Shaping a nanobody against an archaeal L7Ae family protein

The target, an archaeal protein of the ribosomal L7Ae/L30e/S12e/Gadd45 family (possibly a single domain of it): MIENLQKALKENKLVFGTKESLKSIKTGKAKEVFLAKNIDEEVKEEVEKYAKIEGIKVNILEKDNVELGALCKKPFSISVLCY

The starting nanobody: QVQLVESGGGLVQPGGSLRLSCAASRSLSGVKYVGWYRQAPGKERESVASHFDGEGPDYADSVKGRFTISRDNAKNTVYLQMNSLKPEDTAVYYCTTLDRETSKLSWGQGTQVTVSS

The two are predicted to dock like this:
């Protein structure tokens, strides 16, 4: 699970952020979605809704948005990302 | 909130070495994340080295094999050993840690590293 995220990061395949991730999900381009542990409930519900429609796997991580941003080597927090 | 102060920057010739230090005002024991970022003029701040507790260190591809992150819990200090320095390593280097009180990254003021002939 986290292995796929780290692989996608290394391969420069990740889409970062809620807006860009939802766009990828809704167009059927996303293969797998990752959510920060502390994701906002409204955002989580929207992501899960469209991911279910598109048959895309959703993973809720043990890292919060700040930790997830740091894991992705970004100086900003990240609540939603996909590849 | 934790205060971070970087030092050890300066002017160095290509191929040279520098050791950056980051002194923390609070204990780093149990801190989940420490890291080093850099920012060159006109560029975005980028990750250089990171260390999550319980995991091995990770590095940007451009510095792998040349830079080493470490820390000394007794001295409450994070280090970045920079070897085989290149002109493209010229930047302001920032130390960061996940601040347990704020649940945000805390940043130092930065230290300038200049690699020039």
């Amino acid at each position: 699970m986290i292995e796929n995220l780290q692989k996608a990061l290394k391969e420069n395949k990740l889409v970062f952020g809620t807006k860009e991730s939802l766009k990828s999900i809704k167009t059927g381009k996303a293969k797998e979605v990752f959510l920060a542990k502390n994701i906002d409930e409204e955002v989580k519900e929207e992501v899960e809704k469209y991911a279910k429609i598109e048959g895309i796997k959703v993973n809720i991580l043990e890292k919060d948005n700040v930790e997830l941003g740091a894991l992705c080597k970004k100086p900003f927090s990240i609540s939603v990302l996909c590849y | 909130q934790v205060q971070l102060v970087e030092s050890g920057g300066g002017l160095v010739q290509p191929g040279g070495s520098l050791r950056l230090s980051c002194a923390a005002s609070r204990s780093l024991s149990g801190v989940k994340y420490v890291g080093w970022y850099r920012q060159a003029p006109g560029k975005e701040r980028e990750s250089v080295a990171s260390h999550f507790d319980g995991e091995g260190p990770d590095y940007a591809d451009s510095v792998k094999g040349r830079f080493t992150i470490s820390r000394d819990n007794a001295k409450n200090t994070v280090y970045l050993q920079m070897n085989s320095l290149k002109p493209e390593d010229t930047a302001v280097y920032y130390c960061t840690t996940l601040d347990r009180e704020t649940s945000k990254l805390s940043w130092g003021q930065g230290t300038q590293v200049t690699v020039s002939s």

The site centered on a target helix carrying Val66, Glu67, Ala70 and Leu71, flanked by loops that included Lys63 and Asp64 on one side and Lys73 through Ser77 on the other. The nanobody began with Tyr33, Phe52, Leu98 and Leu105 against the helix, and framework residues Tyr37, Ser47 and Trp107 against the loop after it. Its Lys32 and Asp58 formed salt bridges with target Glu67 and Lys73, respectively.

All structures and effects on binding described here were computed, not measured. Each round made substitutions in the best nanobody so far, called the template, and was judged against it. Both chains are numbered sequentially, without an antibody numbering scheme.

Round 1 tried Tyr33→His/Leu105→Val, replacing side chains that lay against target Ala70 and Val66, respectively. Predicted affinity decreased, and the variant could not be placed reliably on the target. Both substitutions trimmed nonpolar surface, though their effects could not be separated.

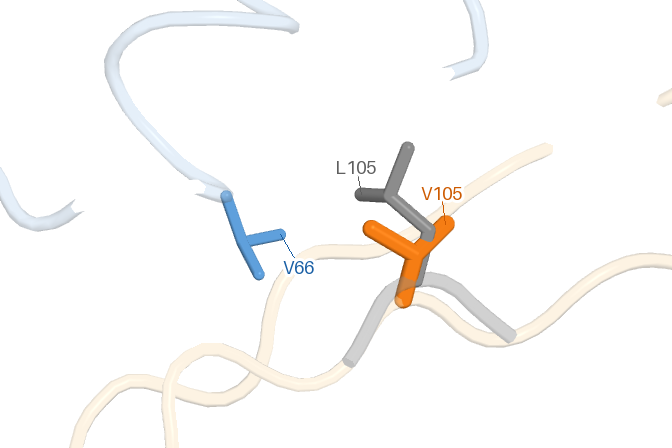
Leu105→Val superimposed near target Val66, with the old side chain gray, the new one orange and target residues blue. Each close-up shows one of several predicted models, with close polar atoms joined by dashes; the text goes by what most predictions agree on, which may be fewer bonds.

Round 2 made Phe52→Tyr in CDR2, where the ring rested on target Glu67, Ala70 and Leu71. The variant was predicted to bind worse and had no dependable binding mode. This largely nonpolar patch may have had little room for an added hydroxyl.

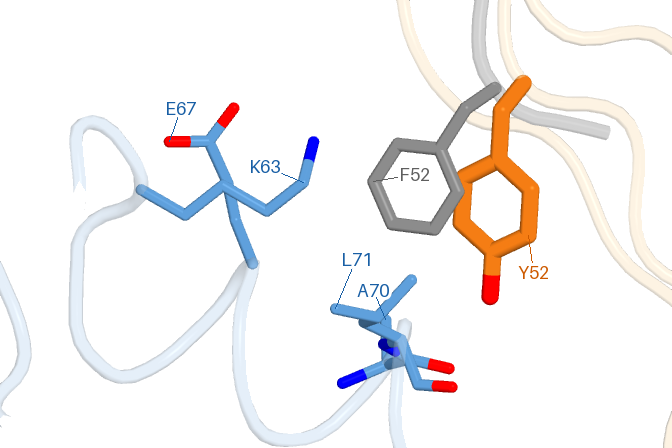
Phe52→Tyr superimposed beside target Glu67, Ala70 and Leu71.

Round 3 paired Phe52→Thr/Ser103→Asp, changing the same ring and a CDR3 serine that only grazed target Val66. The pair underperformed in silico, leaving the complex uncertain. Threonine probably covered less of the helix, but the new negative charge could also have contributed.

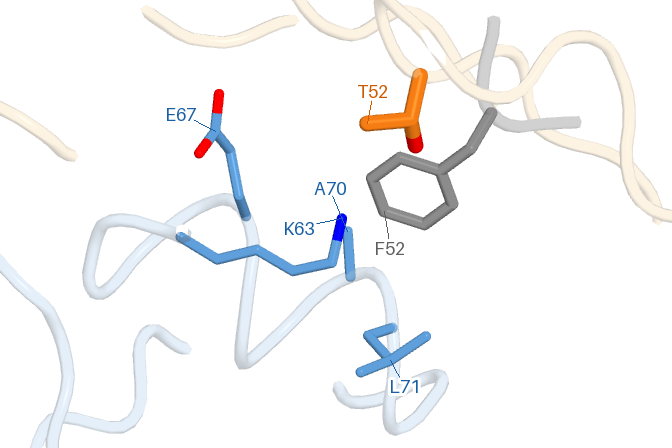
Phe52→Thr with target Glu67, Ala70 and Leu71.

Round 4 tested Tyr59→Leu, at a residue whose backbone hydrogen-bonded to target Lys73. Predicted affinity was essentially unchanged, and the template was kept. Leu59 had no persistent contact with the target, suggesting that the bond had mattered little.

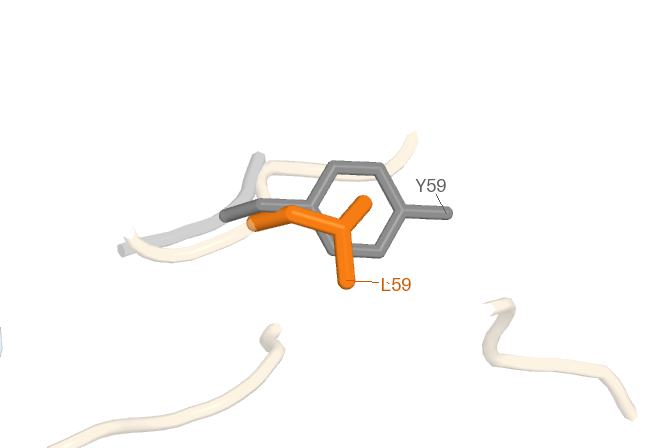
Tyr59→Leu, with no target residue near enough to draw.

Round 5 introduced Leu98→Tyr in CDR3, where leucine touched target Val66 and Glu67. Predicted affinity increased sharply, and this became the template. Tyr98 packed against target Asp64 and Val66 and hydrogen-bonded to Asp64, while the nanobody's Phe52 gained contact with target Lys63. Tyrosine seemed to suit a spot where a nonpolar residue sat beside an acidic one, offering a ring to the first and a hydroxyl to the second.

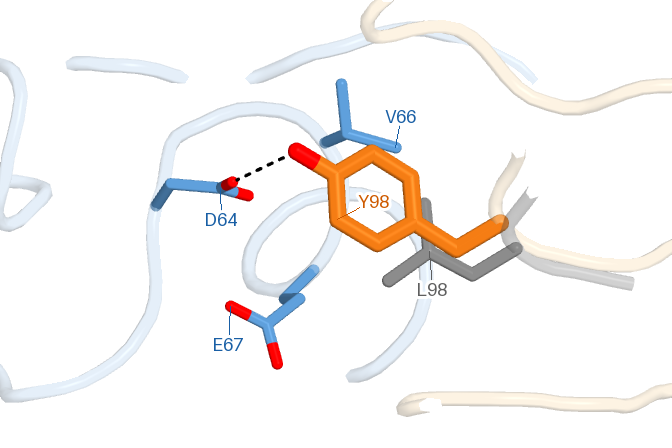
Leu98→Tyr with target Asp64, Val66 and Glu67.

Round 6 followed with Tyr98→Thr, exchanging the ring that met target Asp64 and Val66 for a small polar group. This was computed to be unfavorable. Thr98 kept Val66 but lost Asp64, although the nanobody's Leu105 picked up target Pro75. Threonine was probably too short to span the spot.

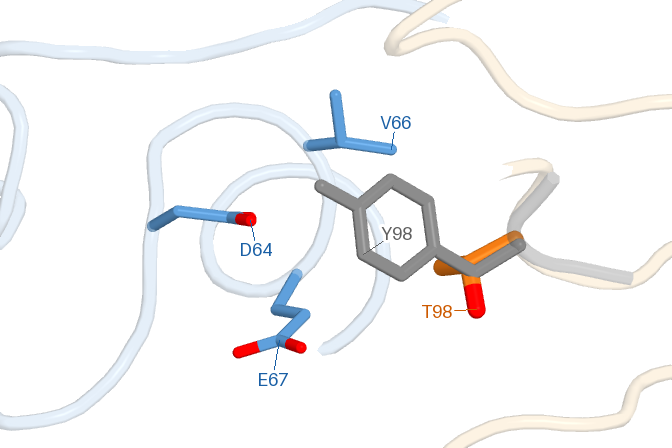
Tyr98→Thr with target Asp64, Val66 and Glu67.

Round 7 made Ser103→Gln, at the edge of the interface near target Val66. The variant outperformed the template in silico and replaced it. Gln103 still only brushed Val66, but the nanobody's Arg100 now lay against target Glu67 and hydrogen-bonded to the backbone of Glu62, while nearing the like-charged Lys37. The benefit may have been indirect, through the way CDR3 settled.

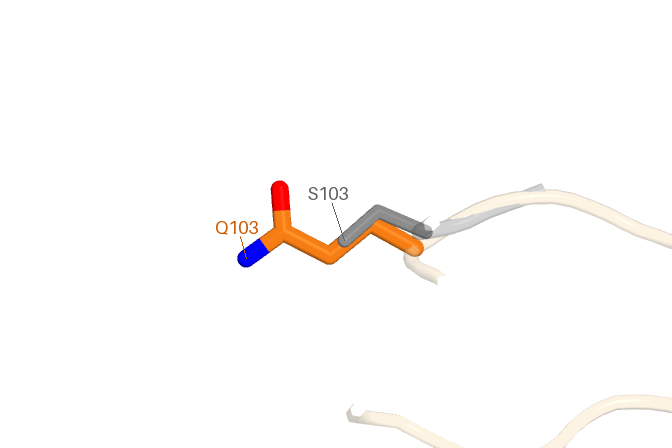
Ser103→Gln, with no target residue in drawing range.

Round 8 combined Tyr33→Lys/Phe52→Asp. Both old rings touched target Ala70, and Phe52 also reached Lys63, Glu67 and Leu71. The variant was predicted to bind much worse, with no trustworthy placement. Charges are costly to bury against nonpolar surface, and Asp52 might also have been repelled by target Glu67.

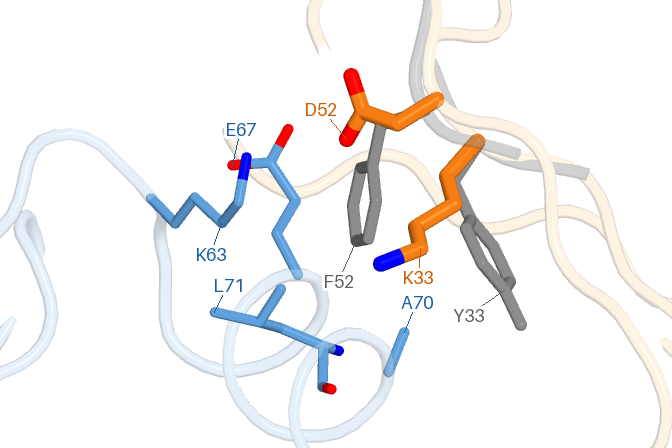
Tyr33→Lys/Phe52→Asp superimposed near target Glu67, Ala70 and Leu71.

Round 9 tried Tyr98→Val/Arg100→His. The tyrosine contacted target Asp64, Val66 and Glu67, and the arginine bonded to the Glu62 backbone and formed a salt bridge with Glu67. Predicted affinity decreased. Val98 touched only Val66, while His100 hydrogen-bonded to Asp64 and lay against Glu67 without the salt bridge. The nanobody's Tyr59 also lost its bond to target Lys73. Shorter reach at either substituted position could have been responsible.

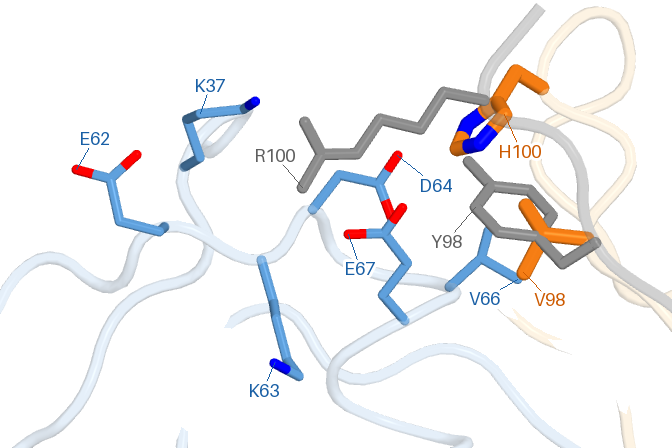
Tyr98→Val/Arg100→His with target Glu62, Asp64, Val66 and Glu67.

Round 10 made Leu105→Phe, enlarging a side chain that touched target Val66 and Pro75. This was computed to be strongly unfavorable, and no convincing complex emerged. The ring may not have fitted with the rest of CDR3 as it then stood.

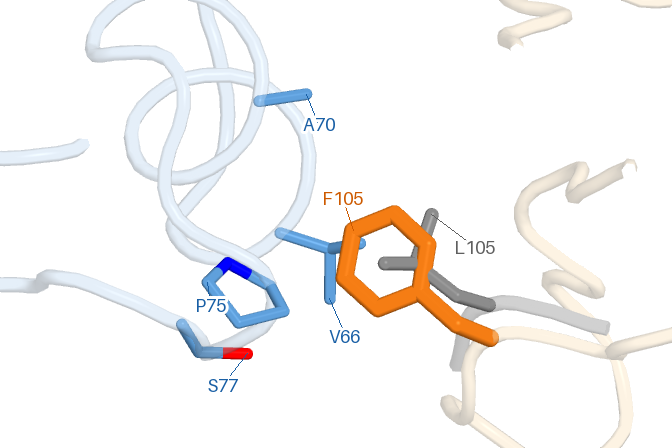
Leu105→Phe superimposed near target Val66, Ala70 and Pro75.

Round 11 tested Tyr98→Met, at the residue that hydrogen-bonded to target Asp64 and lay over Val66 and Glu67. The variant underperformed badly in silico, and its position on the target was unresolved. Losing the ring and hydroxyl plausibly left this template with too little hold on the helix.

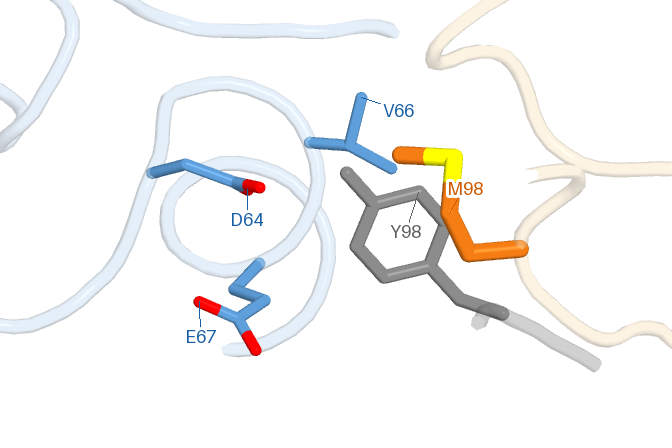
Tyr98→Met superimposed near target Asp64, Val66 and Glu67.

Round 12 joined the two as Tyr98→Met/Leu105→Phe, changing both CDR3 residues that packed against target Val66. Predicted affinity increased, although each substitution alone had sharply lowered it, and the pair entered the template.

The nanobody shifted on the target. Phe105 spread across target Val66, Ala70, Pro75, Phe76 and Ser77, and Met98 lay against Asp64 and Val66. The nanobody's Lys32 gained a salt bridge to target Asp64, though it also approached Lys37, while the Phe52 contact with target Lys63 and the Tyr59 bond to target Lys73 disappeared. A likely reading is that flexible methionine let the new ring settle between helix and loop, and the ring repaid the loss of tyrosine.

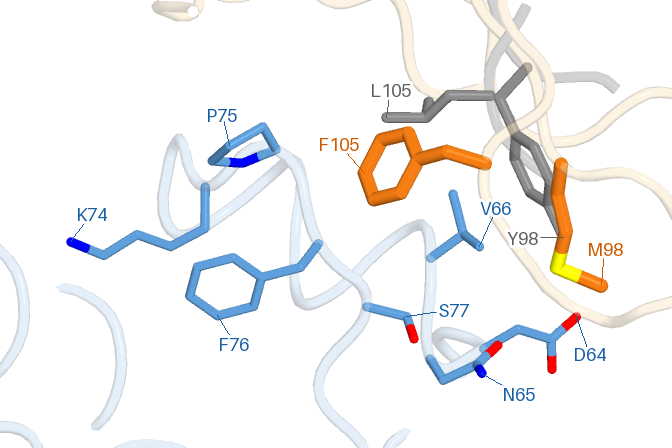
Tyr98→Met/Leu105→Phe with target Asp64, Val66, Pro75, Phe76 and Ser77.

Round 13 made Ser50→Ala, at a CDR2 residue in marginal contact with target Ala70. The variant was predicted to bind about as well and was not carried forward. Ala50 made no lasting target contact, so the hydroxyl appeared dispensable.

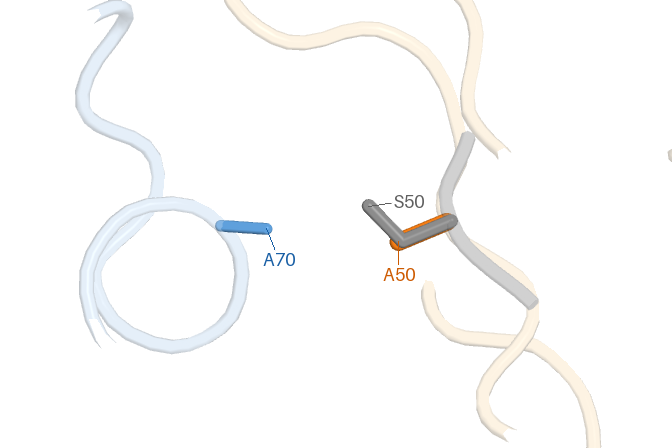
Ser50→Ala beside target Ala70.

Round 14 paired Lys32→Asp/Gln103→Ser. The lysine formed salt bridges with target Asp64 and Glu67 and bonded to the Glu62 backbone, while the glutamine's backbone bonded to target Asn65. Predicted affinity decreased steeply. Asp32 lost steady contact, and Ser103 bonded to target Asn38 and Ser77 instead. The nanobody's Arg100 took up a salt bridge with target Asp64, but its Glu55 lost one with target Lys63. Reversing a charge beside an acidic patch was a plausible cause, though serine at 103 had also trailed glutamine earlier.

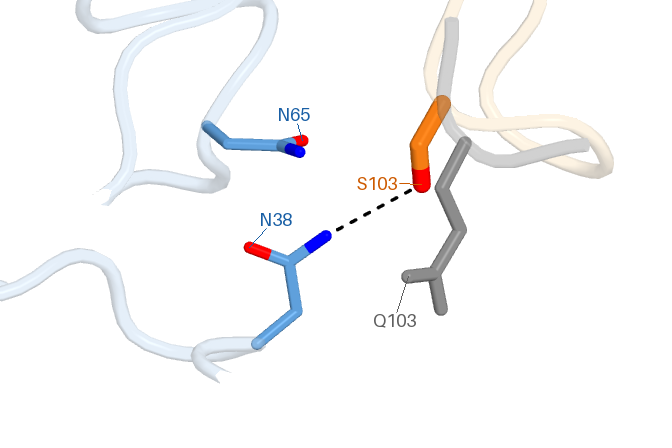
Gln103→Ser with target Asn38 and Asn65.

Round 15 tried Ser50→Asp, again at the serine skimming target Ala70. The substitution was computed to be unfavorable. Asp50 came only loosely near target Ala70 and Lys73, forming no salt bridge, and the nanobody's Phe105 lost target Ser77. Since alanine had been tolerated, extra bulk or a poorly paired charge was the likely cost.

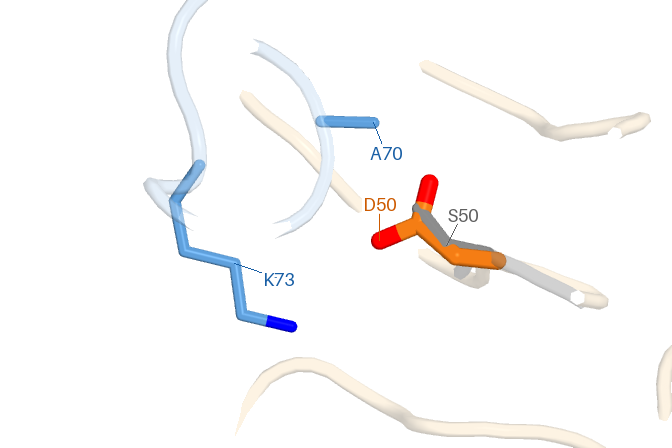
Ser50→Asp with target Ala70 and Lys73.

Round 16 combined Lys32→Asp/Phe105→Ala, altering the partner of target Asp64 and Glu67 and the ring lying between Val66 and Pro75. The variant was predicted to bind far worse and could not be docked with confidence. Either charge repulsion or lost nonpolar packing might explain this.

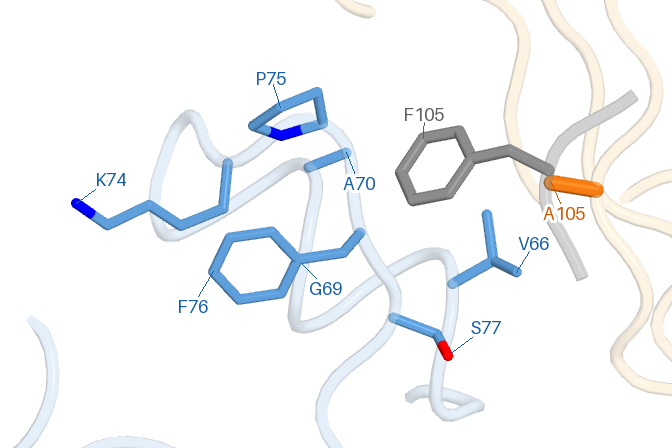
Phe105→Ala superimposed near target Val66, Ala70, Pro75 and Phe76.

Round 17 made Phe105→Gln alone, at the ring covering target Val66, Ala70 and Pro75 through Ser77. Predicted affinity decreased greatly, and the binding mode became uncertain. A polar amide was presumably a poor match for this mostly hydrophobic surface.

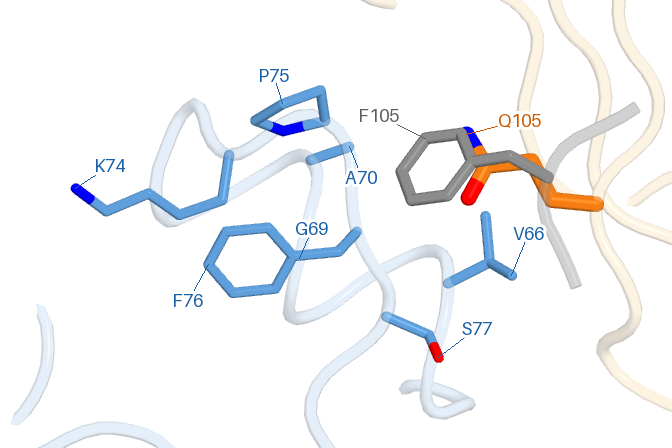
Phe105→Gln superimposed near target Val66, Ala70, Pro75 and Phe76.

Round 18 tested Phe52→Leu/Phe105→Tyr, changing the rings on either side of target Ala70. The pair underperformed by a wide margin in silico, with no reliable complex. Both substitutions were conservative, so at least one position seemed to need a closely matched side chain.

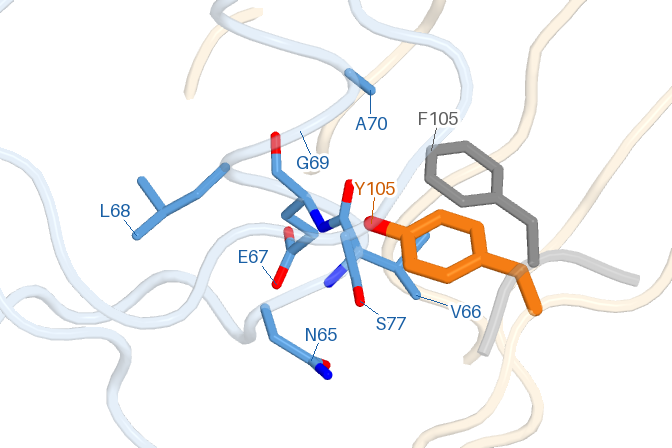
Phe105→Tyr superimposed near target Val66, Gly69, Ala70 and Ser77.

Round 19 tried Asp58→Glu/Gln103→Leu, at the salt bridge to target Lys73 and the backbone hydrogen bond to target Asn65. This was computed to be highly unfavorable. The nanobody bound in a different orientation, with Glu58 making no stable contact and Leu103 touching target Gln6 and bonding through its backbone to Lys63. The contacts did not reveal which substitution drove the move.

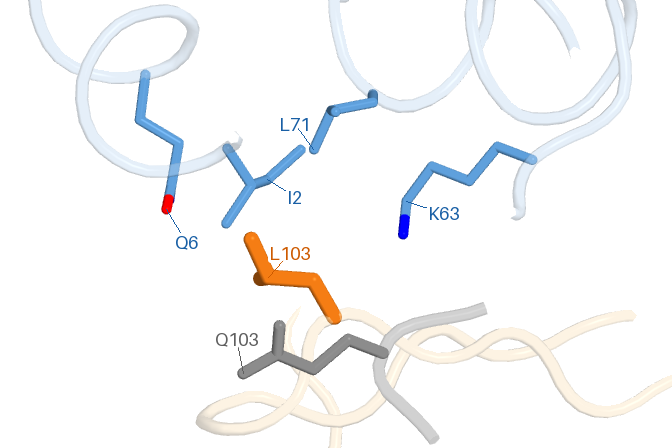
Gln103→Leu in superimposed designs, with target Ile2, Gln6, Lys63 and Leu71.

The best design came from round 12 and differed from the start by Leu98→Met/Ser103→Gln/Leu105→Phe. It was predicted to bind far better than the starting nanobody, with a confidently modelled interface.

Its sequence: QVQLVESGGGLVQPGGSLRLSCAASRSLSGVKYVGWYRQAPGKERESVASHFDGEGPDYADSVKGRFTISRDNAKNTVYLQMNSLKPEDTAVYYCTTMDRETQKFSWGQGTQVTVSS

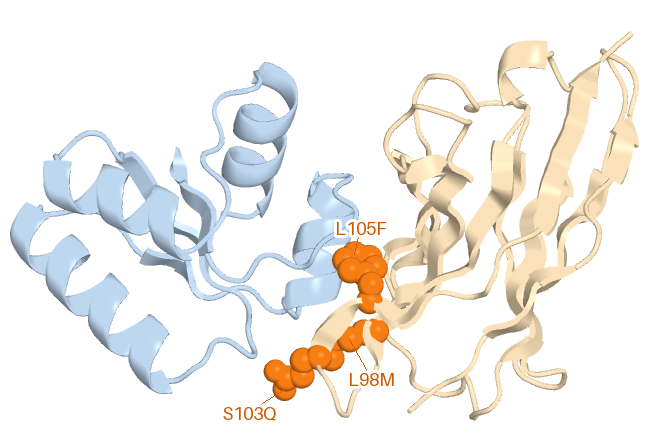
The final complex, with the target pale blue, the nanobody pale orange and side chains that differ from the start as orange spheres.

The predictions favored a binder that covers the target's nonpolar helix face and neighboring loop with rings: Phe52 over target Glu67, Ala70 and Leu71, and Phe105 between target Val66 and Pro75. The binder's Tyr33, Tyr37 and Trp107 completed that cover, though none was tested alone. Position 98 needed to reach target Asp64 and Val66, and had to be chosen together with 105: tyrosine went with leucine, and methionine with phenylalanine.

Around this core, the favored design matched charges, with binder Lys32 facing target Asp64 and Glu67, Glu55 facing Lys63, and Asp58 facing Lys73. Glutamine was preferred at binder position 103, while 50 accepted alanine and 59 accepted leucine. The predictions argued against short side chains at 98, polar replacements for the phenylalanines at 52 and 105, and aspartate at 50 or, on the evidence of paired substitutions only, at 32.